# Nanobody mutations at an interface with a desulfoferrodoxin domain

The target is a bacterial desulfoferrodoxin ferrous iron-binding domain-containing protein.

Target sequence: MSDRREFLKISLAAAAGMAAAHVLPASAESAALPDGIVYSAEKPGKWSEKVKSHAPVATVNGNKVSVKTEHGMSEEHYIVRHTLVSKTGEVLGEKTFHPSDKEAVSVFEIPAGHTALFATSFCNKHDFWVTAFTI

Starting nanobody, numbered sequentially along the chain: QVQLQESGGGLVQAGGSLRLSCAASGNTSSINWTGWYRQAPGKEREFVAGIAGGTLLYADSVKGRFTISRDNAKNTVYLQMNSLKPEDTAVYYCAASYGNDEDFYWGQGTQVTVSS

Computed backbone of the complex, before any changes:
Amino acid sequence: MSDRREFLKISLAAAAGMAAAHVLPASAESAALPDGIVYSAEKPGKWSEKVKSHAPVATVNGNKVSVKTEHGMSEEHYIVRHTLVSKTGEVLGEKTFHPSDKEAVSVFEIPAGHTALFATSFCNKHDFWVTAFTI
Amino acid sequence: QVQLQESGGGLVQAGGSLRLSCAASGNTSSINWTGWYRQAPGKEREFVAGIAGGTLLYADSVKGRFTISRDNAKNTVYLQMNSLKPEDTAVYYCAASYGNDEDFYWGQGTQVTVSS
């Protein structure tokens, strides 16, 4: 899951009968994140041809979810980590992979009370991916 | 090896519908991804929709208007395109892959032209 934070905009105007102050954003998280930080099938940006191999696929079975990224694993190019994240940004599970792992698959428990969750997948060459899914 | 054949493209007025087909032949039993991509003149090829097992994925630009589906008996994947806009004008490509392969087998493409 990625939370959008609004940038604070600060504008200073010299007053000759006018005073206007706008707070300029001090951080990237006060407004929508710029493109190129978080990727998804919905917004794959420059990685449009990598959706299959990088957008994690979540399969819900009862109170568990299997998260798979259909990606090869090698020392040079692999899926580093999965997380399962709630609508409020709480990390509910994580698995960190080693390049020698055969596949990027994780199984997480789903706590009661959720209707939607987010699976994340981080590739060491093709950035951070998120897939939203319903329970 | 798998071969992909697209069909169903053509000229349609804005607001109209088209259904694209992607028929697969050859070694089809190990395909675990089929997707639709499109390339407008002067632009890079972009993801439209994909189907992996029972999971359906859509780009935001088409979500709610396009539906991907599969007929396993015919080894055919469809893209139902509704509420078409001039911005949907492109060559549409079908792509398939196996397992953890990062490379695709591509079809030849089918032209979709949406007139205003």

All structures and binding outcomes here are computed predictions, not measurements.

## CDR1 and CDR2

The first candidate pairs Asn32Trp with Leu57Arg, and is expected to form a much weaker complex than its parent, the best design so far and here the starting nanobody. In the parent, Asn32 of CDR1 hydrogen-bonds to target Glu70, while Leu57 of CDR2 rests against target Ala41. The candidate has no reliably predicted pose. Either the added bulk or the charge at a nonpolar contact could be responsible.

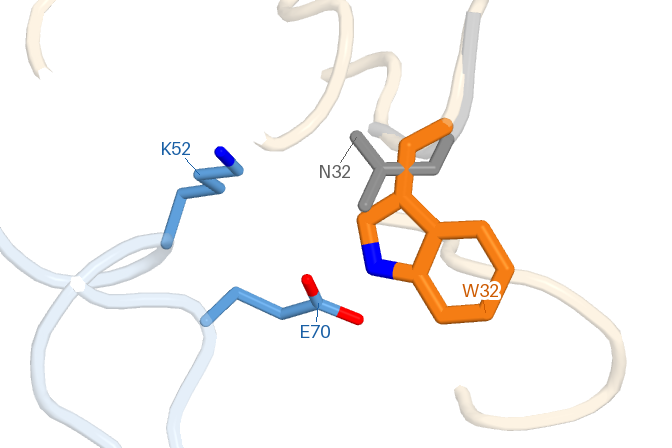
Asn32Trp is overlaid on the parent's pose, with the old side chain in gray, the new one in orange, and target Lys52 and Glu70 in blue. Each close-up shows one of several predicted models, with close polar atoms joined by dashes; the text counts only contacts that most of the models share.

Trp33Tyr leaves the binder's predicted hold on the target far looser. Trp33 lies against target Lys52, and aromatic rings suit both the hydrocarbon stem and the charged tip of a lysine. Tyrosine's smaller ring may cover too little of it, although the pose is too uncertain to show this.

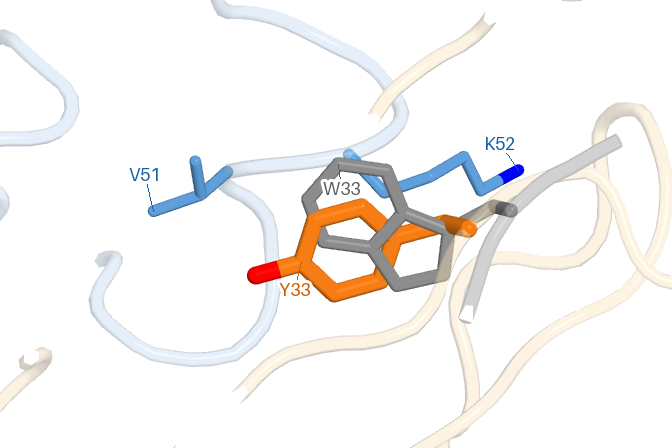
Trp33Tyr is shown with target Val51 and Lys52.

## The loops around target Lys52 and Glu70

Gly99Thr lowers the predicted affinity. In the parent, Gly99 of CDR3 hydrogen-bonds to target Lys52 through its backbone. Threonine branches close to the backbone and could crowd or reshape the loop, but no dependable pose is available to check that inference.

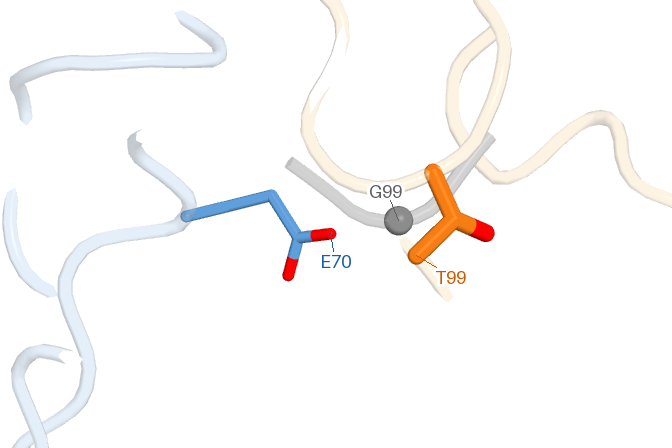
Gly99Thr is shown with target Glu70.

The Ser97Phe candidate is compared with the parent, and its modelled binding is judged far worse. Ser97 also hydrogen-bonds to target Lys52. Phenylalanine replaces the small hydroxyl with a large ring, and the binder can no longer be placed with confidence. Lost hydrogen bonding and crowding are both plausible causes.

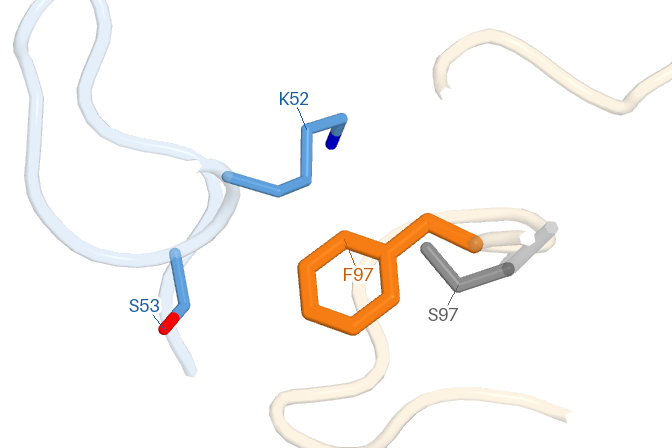
Ser97Phe is shown with target Lys52 and Ser53.

Gly99Trp is expected to weaken the complex greatly. Glycine reaches target Lys52 with its backbone alone, whereas the tryptophan candidate has no well-defined pose. Together with the threonine result, this suggests that the loop has little room for bulk here.

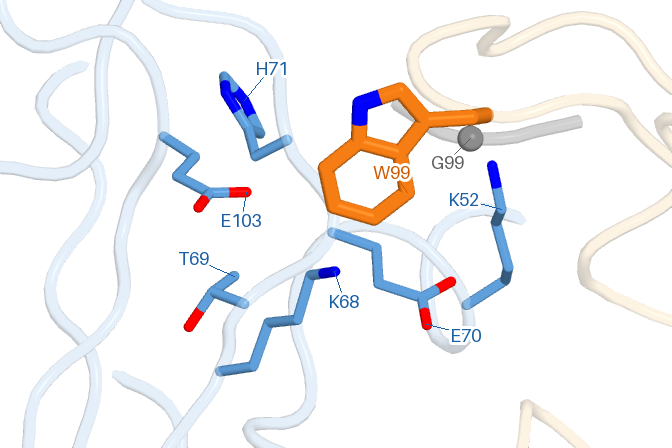
Gly99Trp is shown with target residues including Lys52, Lys68, Glu70 and His71.

Ala59Met with Ser97Trp leaves the predicted hold much looser. Ala59 only grazes target Ala41 and Glu42, while Ser97 bonds to target Lys52; where the replacements sit is unresolved. The phenylalanine result makes a large ring at position 97 the natural suspect, but the methionine's effect cannot be separated out.

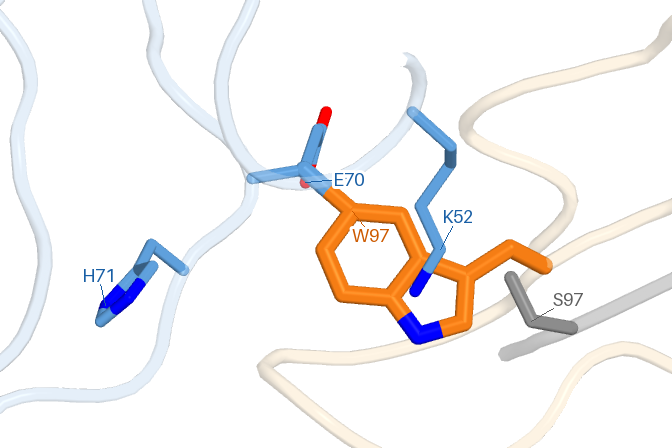
Ser97Trp is shown with target Lys52, Glu70 and His71.

Asn32Leu sharply reduces the computed affinity. Leucine is close to asparagine in size, but lacks an amide that can donate a hydrogen bond to target Glu70. No trustworthy pose emerges, though the comparison suggests that polarity matters at this position.

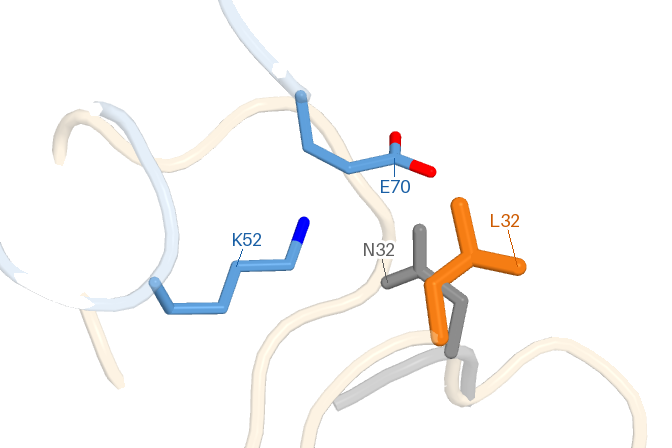
Asn32Leu is shown with target Lys52 and Glu70.

Asp101Asn is expected to strengthen the complex greatly, and this candidate becomes the parent. Old and new residues make the same backbone hydrogen bond to target Lys52. Elsewhere, the binder's Tyr37 gains packing against target Glu49, and its Phe47 against target Pro44. The local contacts do not explain so large a gain. Removing a negative charge may ease the approach to a surface bearing several glutamates.

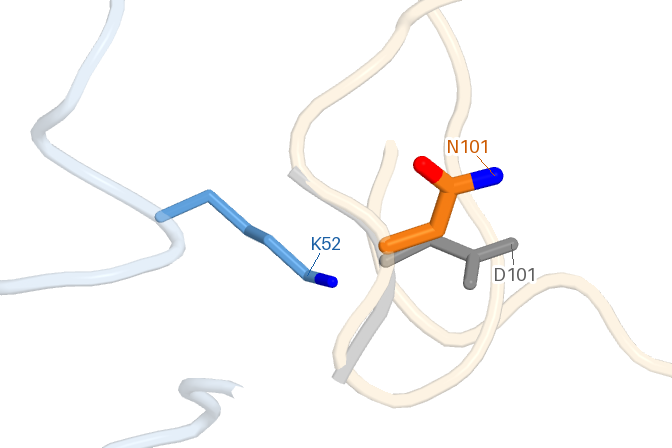
Asp101Asn is shown with target Lys52.

## CDR3 along the target's helix and histidines

Gly99Ser with Glu102Arg loosens the predicted hold relative to the new parent. Position 99 trades its backbone bond to target Lys52 for a hydrogen bond to target Glu70. In this parent, Glu102 forms a salt bridge with target Lys50, touches Ser53 and hydrogen-bonds to His71. Arginine lies against target Ser53, His71 and His77 without those polar bonds.

Nearby, the binder's Asn100 gains a backbone bond to target Glu70 but loses its packing and hydrogen bond with His71. Reversing the charge beside a lysine is a plausible cost, though neither mutation is tested alone.

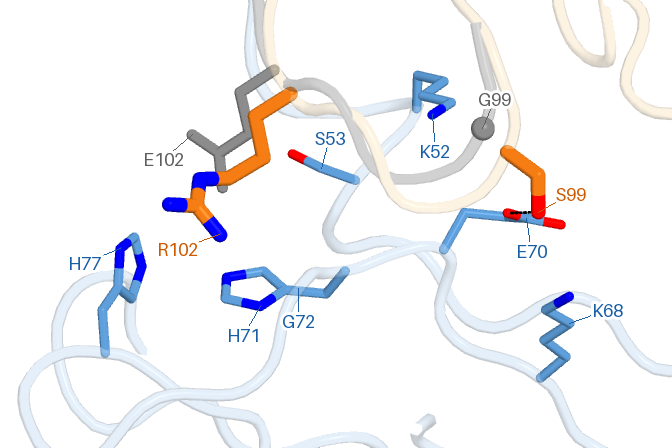
Gly99Ser and Glu102Arg are shown with target residues including Lys52, Ser53, Glu70, His71 and His77.

Phe104Asn brings a large drop in predicted affinity. Phe104 lies against target Lys52 in the parent, while the candidate's placement is uncertain. A short polar amide probably cannot supply the nonpolar surface that this end of CDR3 uses for packing.

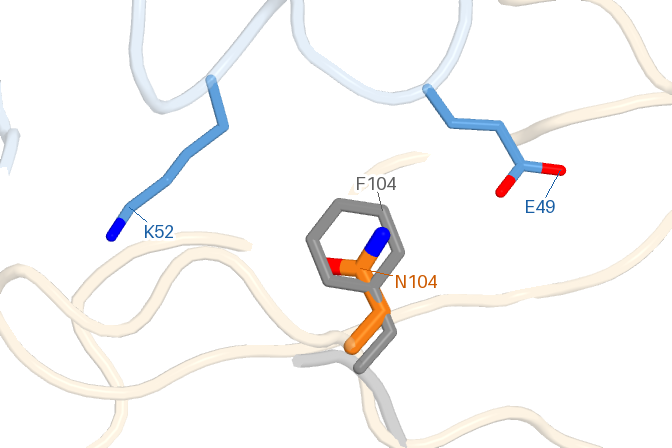
Phe104Asn is shown with target Glu49 and Lys52.

## The CDRs facing target Lys52 and Glu70

Set against the parent, the Trp33Phe candidate is predicted to bind far worse. Tryptophan's contact with target Lys52 gives way to an unresolved pose. Since phenylalanine and tyrosine both fare poorly, an aromatic ring alone seems insufficient, and the breadth of the indole may be what counts.

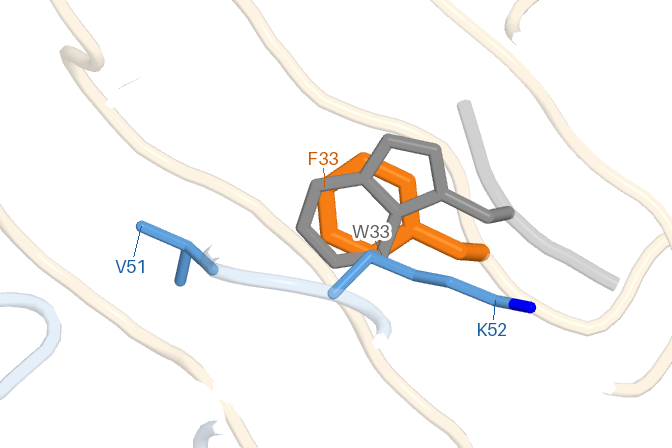
Trp33Phe is shown with target Val51 and Lys52.

Asn32Leu with Tyr58Leu is expected to weaken the complex severely. Asn32 bonds to target Glu70, whereas Tyr58 only brushes target Ala41 and Glu42. Neither leucine can be located reliably. Asn32Leu was already costly alone and could account for the loss, so little can be concluded about position 58.

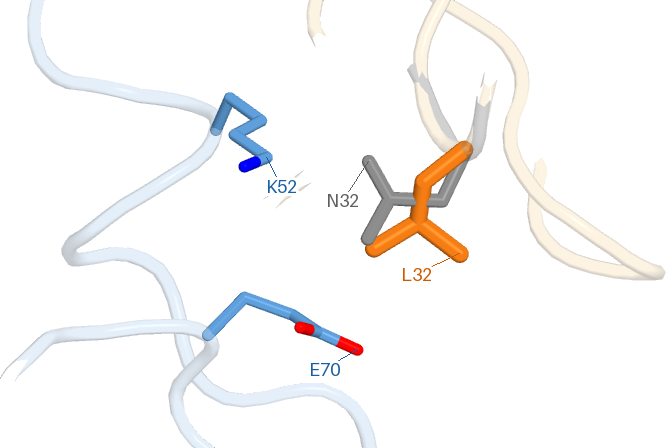
Asn32Leu is overlaid on the parent's pose beside target Lys52 and Glu70.

Gly99Thr, now on the parent carrying Asn101, leaves the modelled hold far looser. This time there is a pose to inspect: the backbone bond from position 99 to target Lys52 disappears, and threonine scarcely reaches target Glu70. The binder's Asn100 exchanges its bond to the backbone of target His71 for one from its own backbone to Glu70. The Tyr37 and Phe47 contacts that arrived with Asp101Asn also vanish, suggesting a disturbance that spreads beyond the loop.

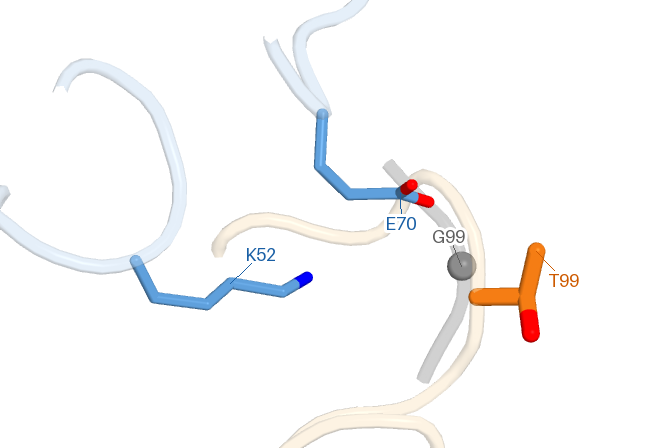
Gly99Thr is shown with target Lys52 and Glu70.

Trp33Tyr, repeated on this parent, again cuts the predicted affinity sharply. As before, no credible pose shows tyrosine taking over tryptophan's packing against target Lys52. The benefit of Asn101 apparently does not relax the preference for the larger ring.

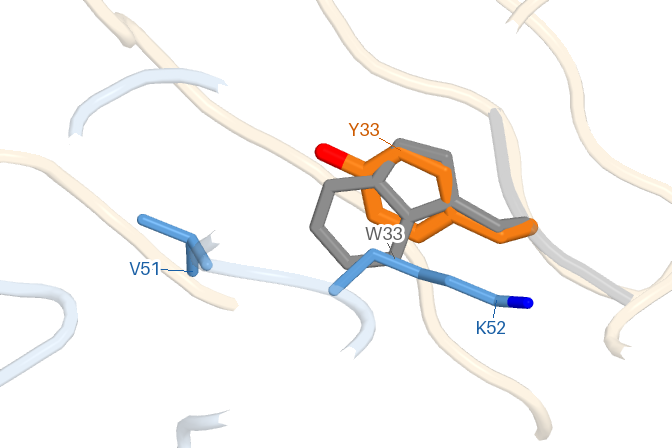
Trp33Tyr is overlaid on the parent's pose beside target Val51 and Lys52.

The candidate combining Gly99Ala and Phe104Leu is judged better than the parent in computed binding, and both mutations are carried forward. Alanine gives up glycine's backbone bond and only skims target Lys52 and Glu70. Leucine packs against target Glu49, where phenylalanine met Lys52, and the binder's Tyr37 loses its own contact with Glu49.

The binder's Asn100 leaves target His71 and instead hydrogen-bonds to Lys68, while its backbone bonds to Glu70 and to the backbone of Gly72. Alanine may be small enough to allow this rearrangement, and leucine preserves nonpolar packing, but neither can take sole credit. The backbone bond at position 99 is evidently dispensable in this setting.

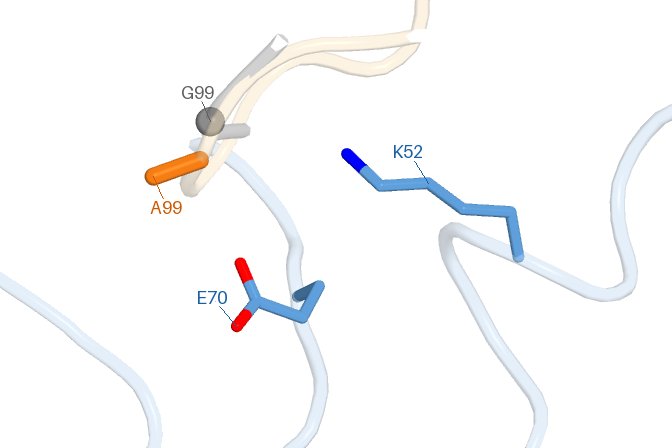
Gly99Ala is shown with target Lys52 and Glu70.

Ala52Leu, in the binder's CDR2, is expected to strengthen the complex and is kept. Alanine makes no consistent contact with the target, whereas leucine reaches target Lys52, Val57 and Glu70. The longer side chain probably fills unused space against the valine and the hydrocarbon portions of the charged residues.

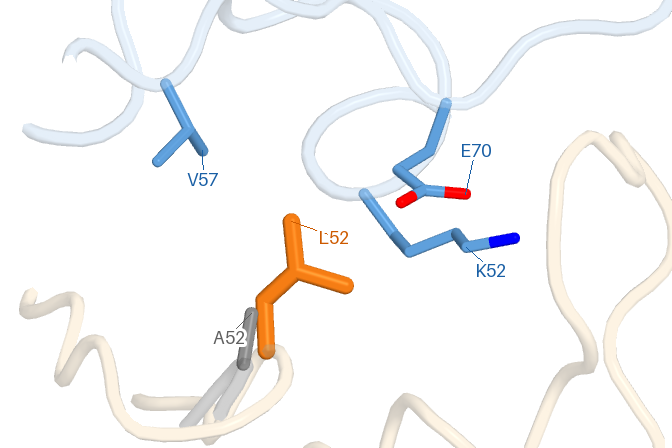
The binder's Ala52Leu is shown with target Lys52, Val57 and Glu70.

## The whole interface

The best design overall carries Ala52Leu, Gly99Ala, Asp101Asn and Phe104Leu. Its interface is modelled with confidence, and it is predicted to bind far better than the starting nanobody.

Final sequence: QVQLQESGGGLVQAGGSLRLSCAASGNTSSINWTGWYRQAPGKEREFVAGILGGTLLYADSVKGRFTISRDNAKNTVYLQMNSLKPEDTAVYYCAASYANNEDLYWGQGTQVTVSS

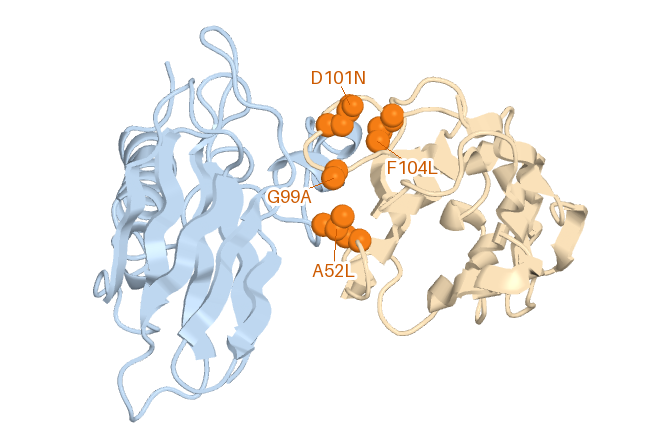
The final complex is shown with the target in pale blue, the binder in pale orange and the mutated side chains as orange spheres.

The predictions favor a binder that surrounds target Lys52 with both packing and hydrogen bonds. On the binder, Trp33 supplies a broad ring, Leu52 an aliphatic surface and Ser97 a small hydroxyl, while Tyr98 and Asn101 bond through their backbones. Neutral asparagine is preferred to aspartate at position 101. Around target Glu70 to Gly72, the favored partners are polar: Asn32, Glu102 and Asn100, which also reaches target Lys68 and Glu103. Position 99 does best small and position 104 nonpolar, with alanine and leucine favored as a pair.

Other binder residues extend the interface, although no mutation tests them. Phe47 packs among target Ala41, Pro44, Ser48 and Val51, and Thr55 against target Val57. Arg45 and Lys63 form salt bridges with target Glu49 and Glu42 respectively, supported by Trp106 packing and a backbone bond from Asp60.

The predictions argue against smaller rings at binder position 33, hydrophobic replacements at 32, large aromatics at 97, branched or bulky residues at 99, and asparagine at 104. Arginine at 57 or 102 is also suspect, though each appears only alongside another mutation.